# Reshaping a Minibinder Against a NUDIX Protein

The starting design was a 91-residue minibinder that sat against helices and loops of its target, a NUDIX domain-containing protein from Actinocorallia. All structures and binding effects here are computed estimates awaiting experimental confirmation.

Target sequence: MEFPRGVEVIVSALIVSPDDEVLLIRQPKWGDLWTPPGGHVEPGEKLAAAALREAEEETGLAELTLERLVHWGELIDPDGRTRPVHFVFFDFVLRARDKALRLDASEVAEARWVPFGELARYEIAEDFRVSIEKYLRSLTGRSSDDAVGE

Starting binder: MSRAEEIYEAMREVAREVFPQLSEEEIENIVYDPEEGSLVLLDKDGNELARFEVYLLRTPSGRTYVKFDPVSTVPKLGKPKNPRYLPLLSR

Predicted starting complex, target first:
């Protein structure tokens, strides 16, 4: 198998609102599957800058702040592409203070702010579901017997 | 309602969402296993149906959620769906 564009670096944005919500988007190409905003890192561009740029371009959100890298990995020749791809991806947690969206209709068909407790009801791209789980797990303290042992 | 009571009441619905083949009538009792930090769902004969680890998390908004993480089950219930995260009303 050959990868005509070599290894491609991709960033995605796990955008969290002040109301404990994650922004999910749908692109026309992917039907009902919910994905993060994201795209290719440009030559000379740092990963964090790419994540902020892609999020702002696709969603129109203002005043996003980057919190941290939450997940990274590889996607090698995933199904459903028009060519073989080898992606190295980096997913960042971004914090939104303002939830007003101005979607780039050429790339985003729909976007929803989804509360953490409602995420299980959405069909989310597996690599993004992993990123969301890593984020939520980072908020966990150890459970205590006081919480459930009474 | 106490935090513990809230968690125990939520466990029945969470269990059915995580294991769609499980009916509410099958769950006779829910007990806490302090050695494993788990809620254990029991049938009418006292047999274990499923087991969930329970974790608390605090979000940036200051709200507390409970995570219900399925960690064991009997074969007839099949593969669990994803863990559930529910906001607690109790503070």
């Amino acid at each position: 198998m050959e990868f005509p564009r070599g290894v491609e670096v991709i960033v995605s944005a796990l955008i969290v609102s002040p109301d404990d919500e994650v922004l999910l988007i749908r692109q026309p190409k992917w039907g009902d599957l919910w994905t993060p905003p994201g795209g290719h890192v440009e030559p000379g561009e740092k990963l964090a800058a790419a994540a902020l740029r892609e999020a702002e371009e696709e969603t129109g959100l203002a005043e996003l702040t980057l919190e941290r890298l939450v997940h990274w990995g590889e996607l090698i020749d995933p199904d459903g592409r028009t060519r073989p791809v080898h992606f190295v991806f980096f997913d960042f947690v971004l914090r939104a203070r303002d939830k007003a969206l101005r979607l780039d209709a050429s790339e985003v068909a729909e976007a929803r702010w989804v509360p953490f407790g409602e995420l299980a009801r959405y069909e989310i791209a597996e690599d993004f579901r992993v990123s969301i789980e890593k984020y939520l797990r980072s908020l966990t303290g150890r459970s205590s017997d006081d919480a459930v042992g009474e | 309602m106490s935090r513990a009571e809230e968690i125990y009441e939520a466990m029945r619905e969470v269990a059915r969402e995580v294991f769609p083949q499980l009916s509410e009538e099958e769950i006779e009792n829910i007990v806490y296993d302090p050695e494993e930090g788990s809620l254990v769902l029991l049938d009418k004969d006292g047999n274990e149906l499923a087991r969930f680890e329970v974790y608390l998390l605090r979000t940036p908004s200051g709200r507390t959620y409970v995570k219900f993480d399925p960690v064991s089950t009997v074969p007839k219930l099949g593969k669990p769906k994803n863990p559930r995260y529910l906001p607690l009303l109790s503070r």

The binder's third and fourth strands formed a hairpin whose T59, S61, R63 and Y65 surrounded target D20, while its L57 lay against target L139 and T140. Binder I7 and Y32 met V148 in the target's tail. Below, residues belong to the binder unless assigned to the target, and the parent is the best design so far.

## 1. T59→H, R63→I and N82→Q

As a result of T59→H, R63→I and N82→Q, predicted affinity fell sharply. In the parent, T59 hydrogen-bonded to target D20 and R63 formed a salt bridge with it. The variant could not be placed reliably, perhaps because isoleucine cannot pair with a carboxylate and histidine needs more room than threonine.

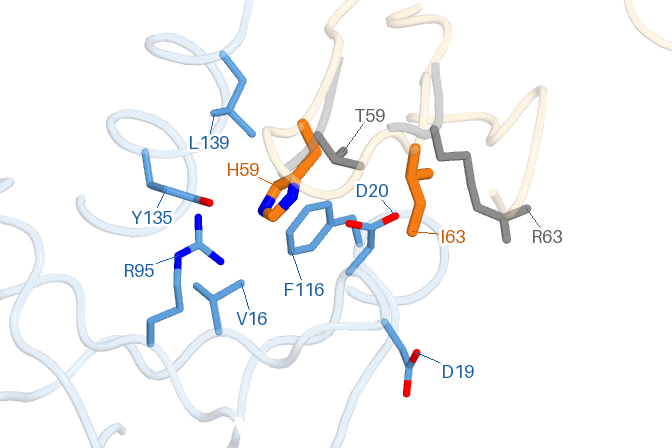
T59→H and R63→I on the parent's pose near target D20 and F116, with old side chains gray, new ones orange and target residues blue. Dashes in these pictures mark polar contacts in a single prediction; the discussion ignores those that don't recur across predictions.

## 2. Y55→Q and R58→W

The Y55→Q, R58→W variant was predicted to bind far worse, with no dependable pose. Y55 had only grazed target T140, and R58 had bonded to target L139 through backbone atoms that tryptophan also has. These contacts did not explain the loss.

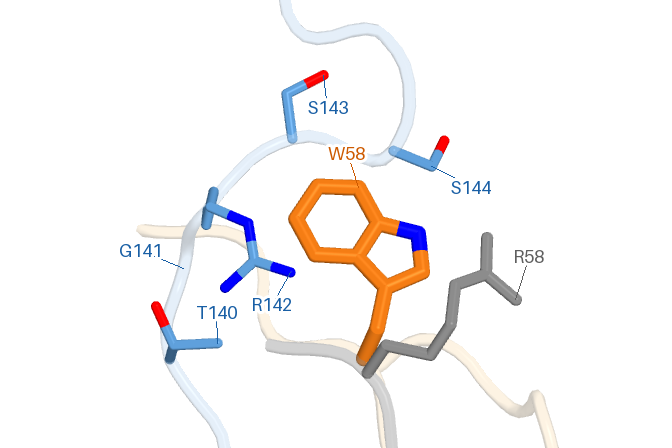
R58→W beside target residues T140 to S144.

## 3. L56→F and L57→A

Combining L56→F with L57→A was likely a major setback. L56 had rested on target A147, and L57 on target L139 and T140. No convincing complex emerged, possibly because alanine removed much of the nonpolar surface at position 57, though the larger phenylalanine may have contributed.

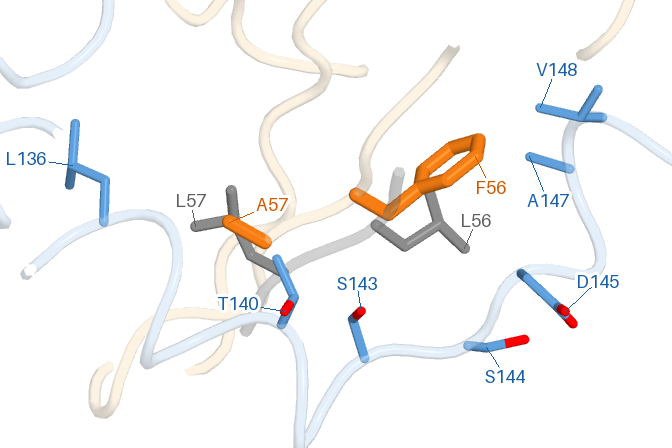
L56→F and L57→A near target L136, T140 and A147.

## 4. R3→F, I7→R and P60→K

R3→F, I7→R and P60→K, applied together, yielded a much looser predicted binder of uncertain placement. I7 had touched target V148, and P60 target R95. Putting positive charges beside a valine and an arginine plausibly spoiled both sites.

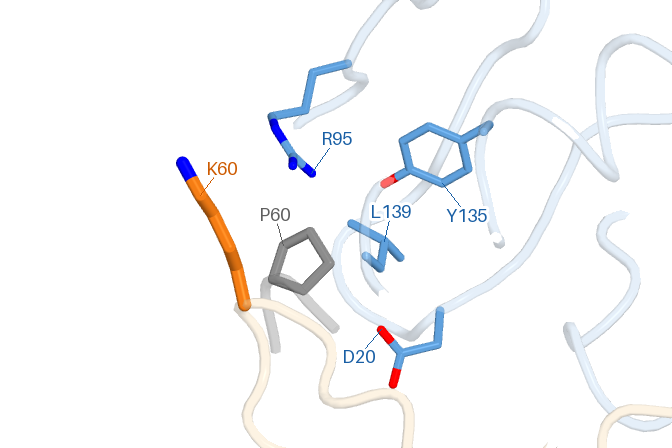
P60→K on the parent's pose near target D20 and R95.

## 5. E17→W and Y65→K

With E17→W and Y65→K, computed affinity dropped steeply and the pose became unreliable. Tryptophan could not reproduce E17's salt bridge to target R121, and lysine lacked the ring that Y65 had laid against target D20 and F116. Either loss could have mattered.

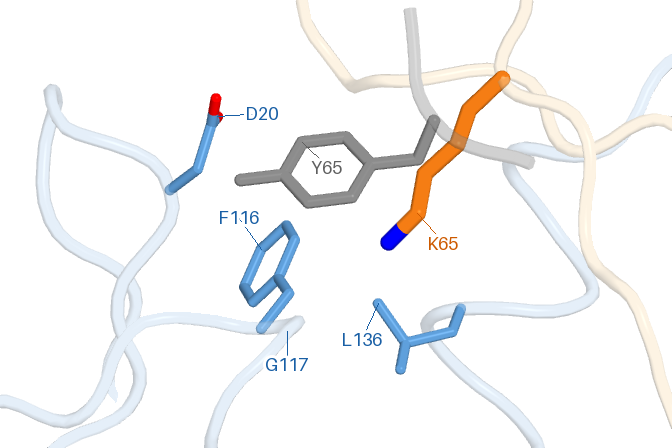
Y65→K on the parent's pose near target D20 and F116.

## 6. Y65→W, P83→R and R84→F

The variant carrying Y65→W, P83→R and R84→F was predicted to bind better and became the parent. W65 kept the packing against target D20 and F116 and added a hydrogen bond to D20; an indole offers both a broad face and a donor. R83 formed a salt bridge with target E133, although near the like-charged target R137, where proline had made no lasting contact.

These gains apparently outweighed the loss of R84's contact with target A120 and of the salt bridges from E17 and K67 to target R121 and E133.

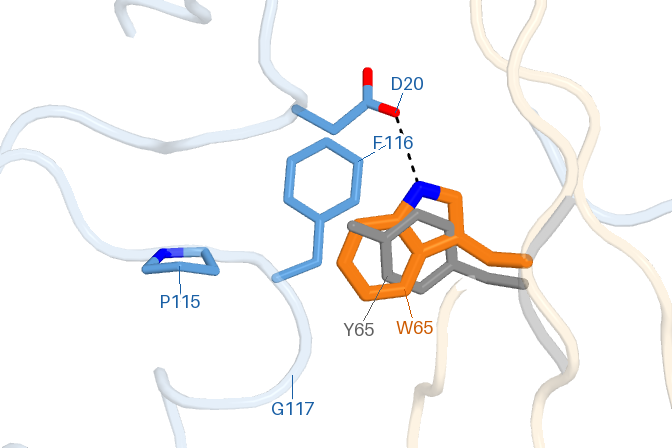
Y65→W beside target D20, F116 and G117.

## 7. Y55→F, R63→Y and R83→E

The set Y55→F, R63→Y and R83→E was likely a setback. F55 still lay against target T140, but Y63 merely packed where arginine had paired with target D20, and E83 lost the bridge to target E133. Removing two positive partners of acidic residues was the probable cost.

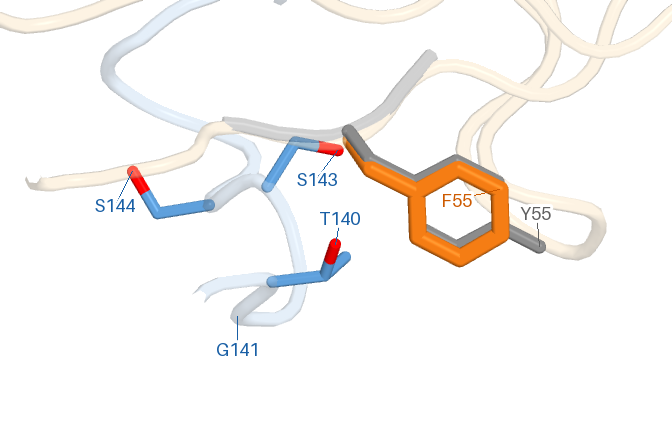
Y55→F near target T140 and G141.

## 8. A4→L, I7→A and S61→N

Applying A4→L, I7→A and S61→N yielded a looser predicted binder in a shifted pose. N61 kept the hydrogen bond to target D20 and added one to the backbone of target P18. However, positions 4, 7 and 8 all released target V148, suggesting that lost nonpolar packing outweighed the extra bond.

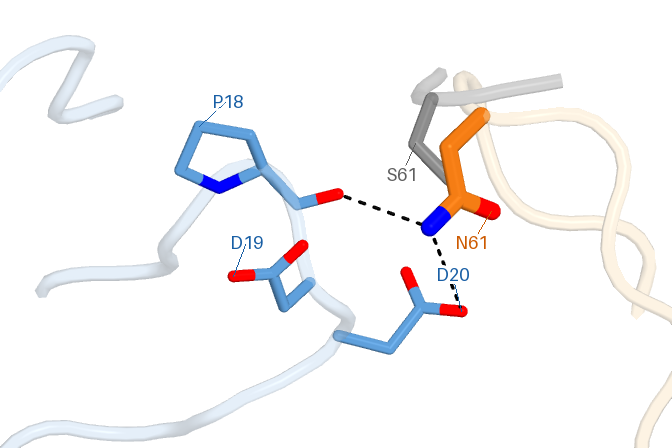
S61→N beside target P18, D19 and D20.

## 9. L57→D and R83→M

As a result of L57→D and R83→M, expected affinity decreased greatly, and no trustworthy pose remained. L57 had nestled among target L136, L139 and T140, where burying a carboxylate would probably be costly. Methionine also lacked the charge to pair with target E133.

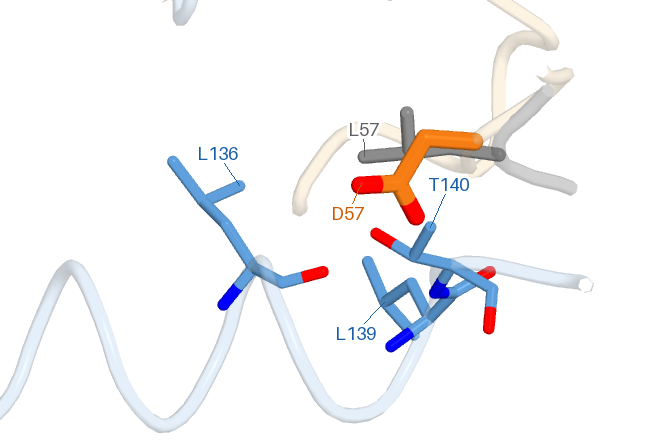
L57→D on the parent's pose near target L136, L139 and T140.

## 10. K67→M and N82→I

The K67→M, N82→I variant bound better in the prediction, and both changes were carried forward. M67 only brushed target R137 and T140, while I82 touched target A120 as asparagine had. Removing a positive charge near target R137 may have helped, but the contacts offered no clear explanation.

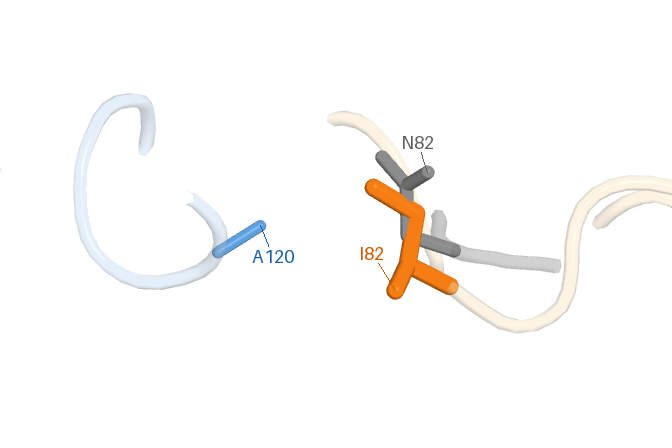
N82→I beside target A120.

## 11. K81→E and I82→N

Pairing K81→E with I82→N was likely a large step backward. The binder shifted, and position 82 lost touch with target A120. Since earlier parents had accommodated N82, suspicion fell on the charge reversal or the combination, although neither residue at position 81 held a steady target contact.

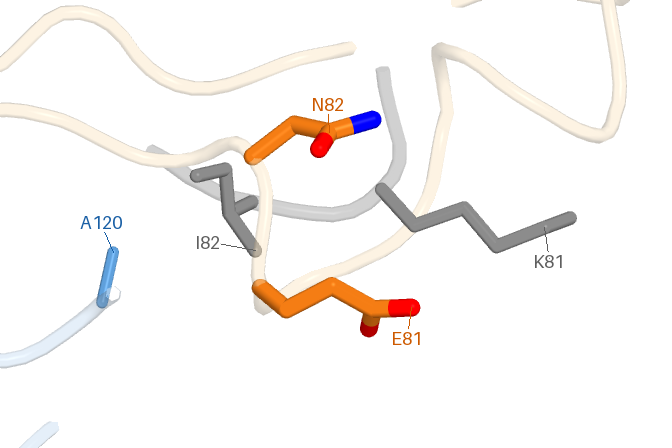
K81→E and I82→N with target A120.

## 12. D69→K and T73→S

D69→K and T73→S, applied to the parent, gave a weaker modelled binder. D69 had formed a salt bridge with target R137; K69 paired with target E133 instead, but lay close to that arginine's positive charge. The pose shifted and L57 left target L139, so the new pairing probably cost more than it returned. Position 73 stayed clear of the target.

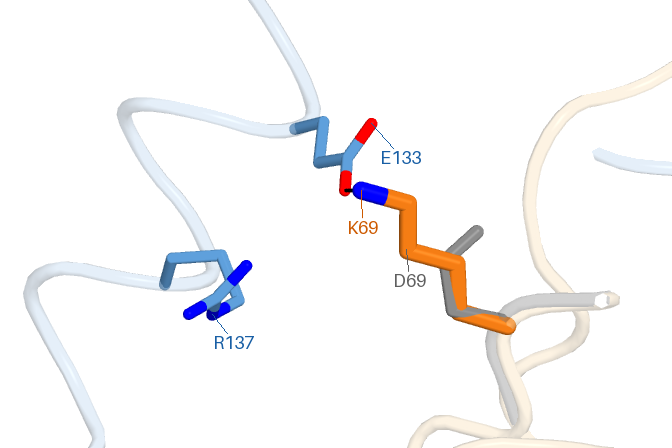
D69→K near target E133 and R137, with the parent laid onto the variant's pose.

## 13. R3→H, I7→P and R91→E

Following R3→H, I7→P and R91→E, predicted affinity plunged, leaving no credible pose. Of the three original residues, only I7 had a steady partner, target V148. Proline lacks a backbone hydrogen-bond donor and may have distorted the helix presenting that contact.

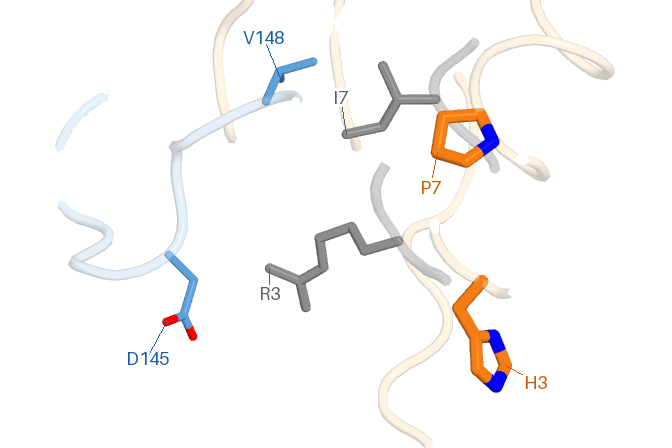
R3→H and I7→P on the parent's pose near target D145 and V148.

## 14. S61→H and M67→Y

The S61→H, M67→Y variant was expected to bind far worse and could not be positioned with confidence. S61 had hydrogen-bonded to target D20 from the hairpin turn, while M67 had skimmed target R137 and T140. A rigid ring may have crowded either site.

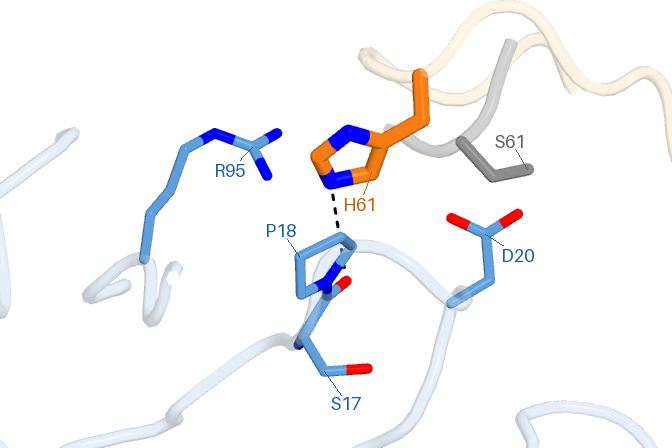
S61→H near target P18, D20 and R95.

## 15. Y32→F, N47→E and R83→E

Together, Y32→F, N47→E and R83→E were likely a setback. F32 retained contact with target V148 and also touched target D145, while position 47 stayed out of the interface. The likeliest cause was E83, which replaced attraction to target E133 with a meeting of negative charges.

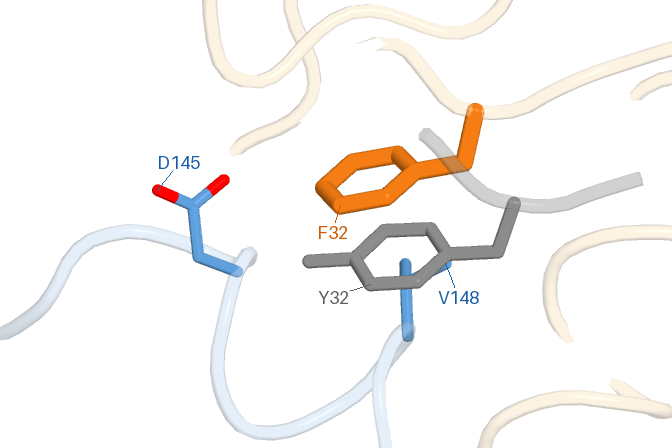
Y32→F beside target D145 and V148.

## 16. L57→V, R63→S and R83→K

Introducing L57→V, R63→S and R83→K yielded a far looser predicted binder with no settled pose. R63 made only slight contact with target D20 in this parent, and lysine preserved the charge at 83. Valine may therefore have been too short to span target L136, L139 and T140, though its effect was not isolated.

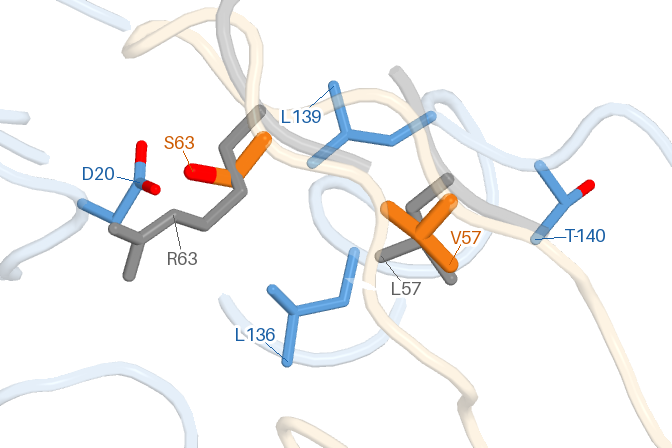
L57→V and R63→S near target D20, L136, L139 and T140.

## 17. I82→N and P87→V

As a result of I82→N and P87→V, computed affinity increased, and both changes were kept. N82 packed against target A120 and hydrogen-bonded to its backbone, which an isoleucine side chain cannot do. R83 and F84 gained packing against target E133, and Y55 against target R137, while R58 lost its backbone bond to target L139.

V87 made no steady target contact. Because I82→N had fared badly alongside K81→E, its value seemed to depend on context; replacing the proline may have let the neighboring loop settle differently.

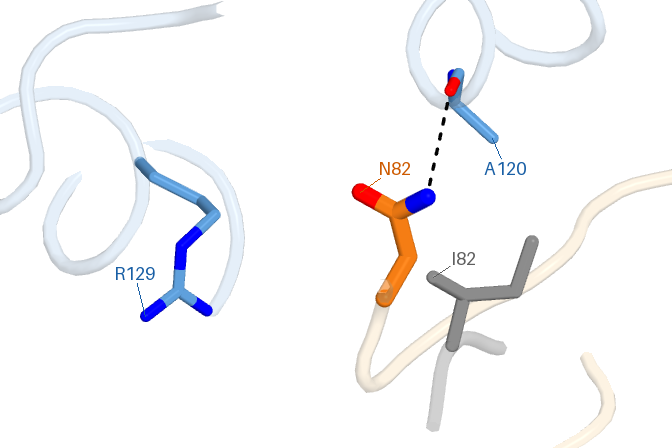
I82→N near target A120 and R129.

## What the target wants

Variant 17 was the best design overall, with a confidently modelled interface and far better predicted binding than the start. Its net changes were Y65→W, K67→M, P83→R, R84→F and P87→V.

Final binder: MSRAEEIYEAMREVAREVFPQLSEEEIENIVYDPEEGSLVLLDKDGNELARFEVYLLRTPSGRTWVMFDPVSTVPKLGKPKNRFYLVLLSR

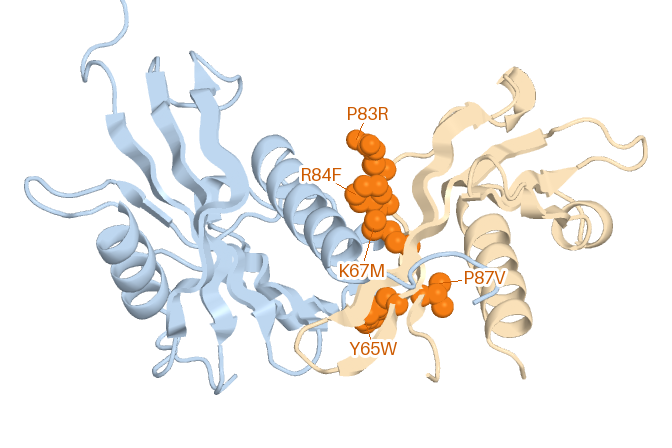
The final complex, with the target pale blue, the binder pale orange and side chains that differ from the start as orange spheres.

Because changes always came in groups, preferences at single positions remain inferences. The predictions favored compact hydrogen-bond donors at 59 and 61 facing target D20, an arginine at 63 beside the target's acidic D19 and D20, and a tryptophan at 65 that bonded to target D20 while covering target F116. They also favored nonpolar anchors: leucine at 57 against target L136, L139 and T140, and I7 and Y32 against target V148. Elsewhere, they preferred arginine at 83 near target E133, an acid at 69 near target R137, and a residue at 82 able to reach target A120.

The predictions argued against shrinking or charging the anchors at 7 and 57, placing proline at 7, enlarging the hairpin turn's side chains, and setting like charges beside target R95, E133 or R137.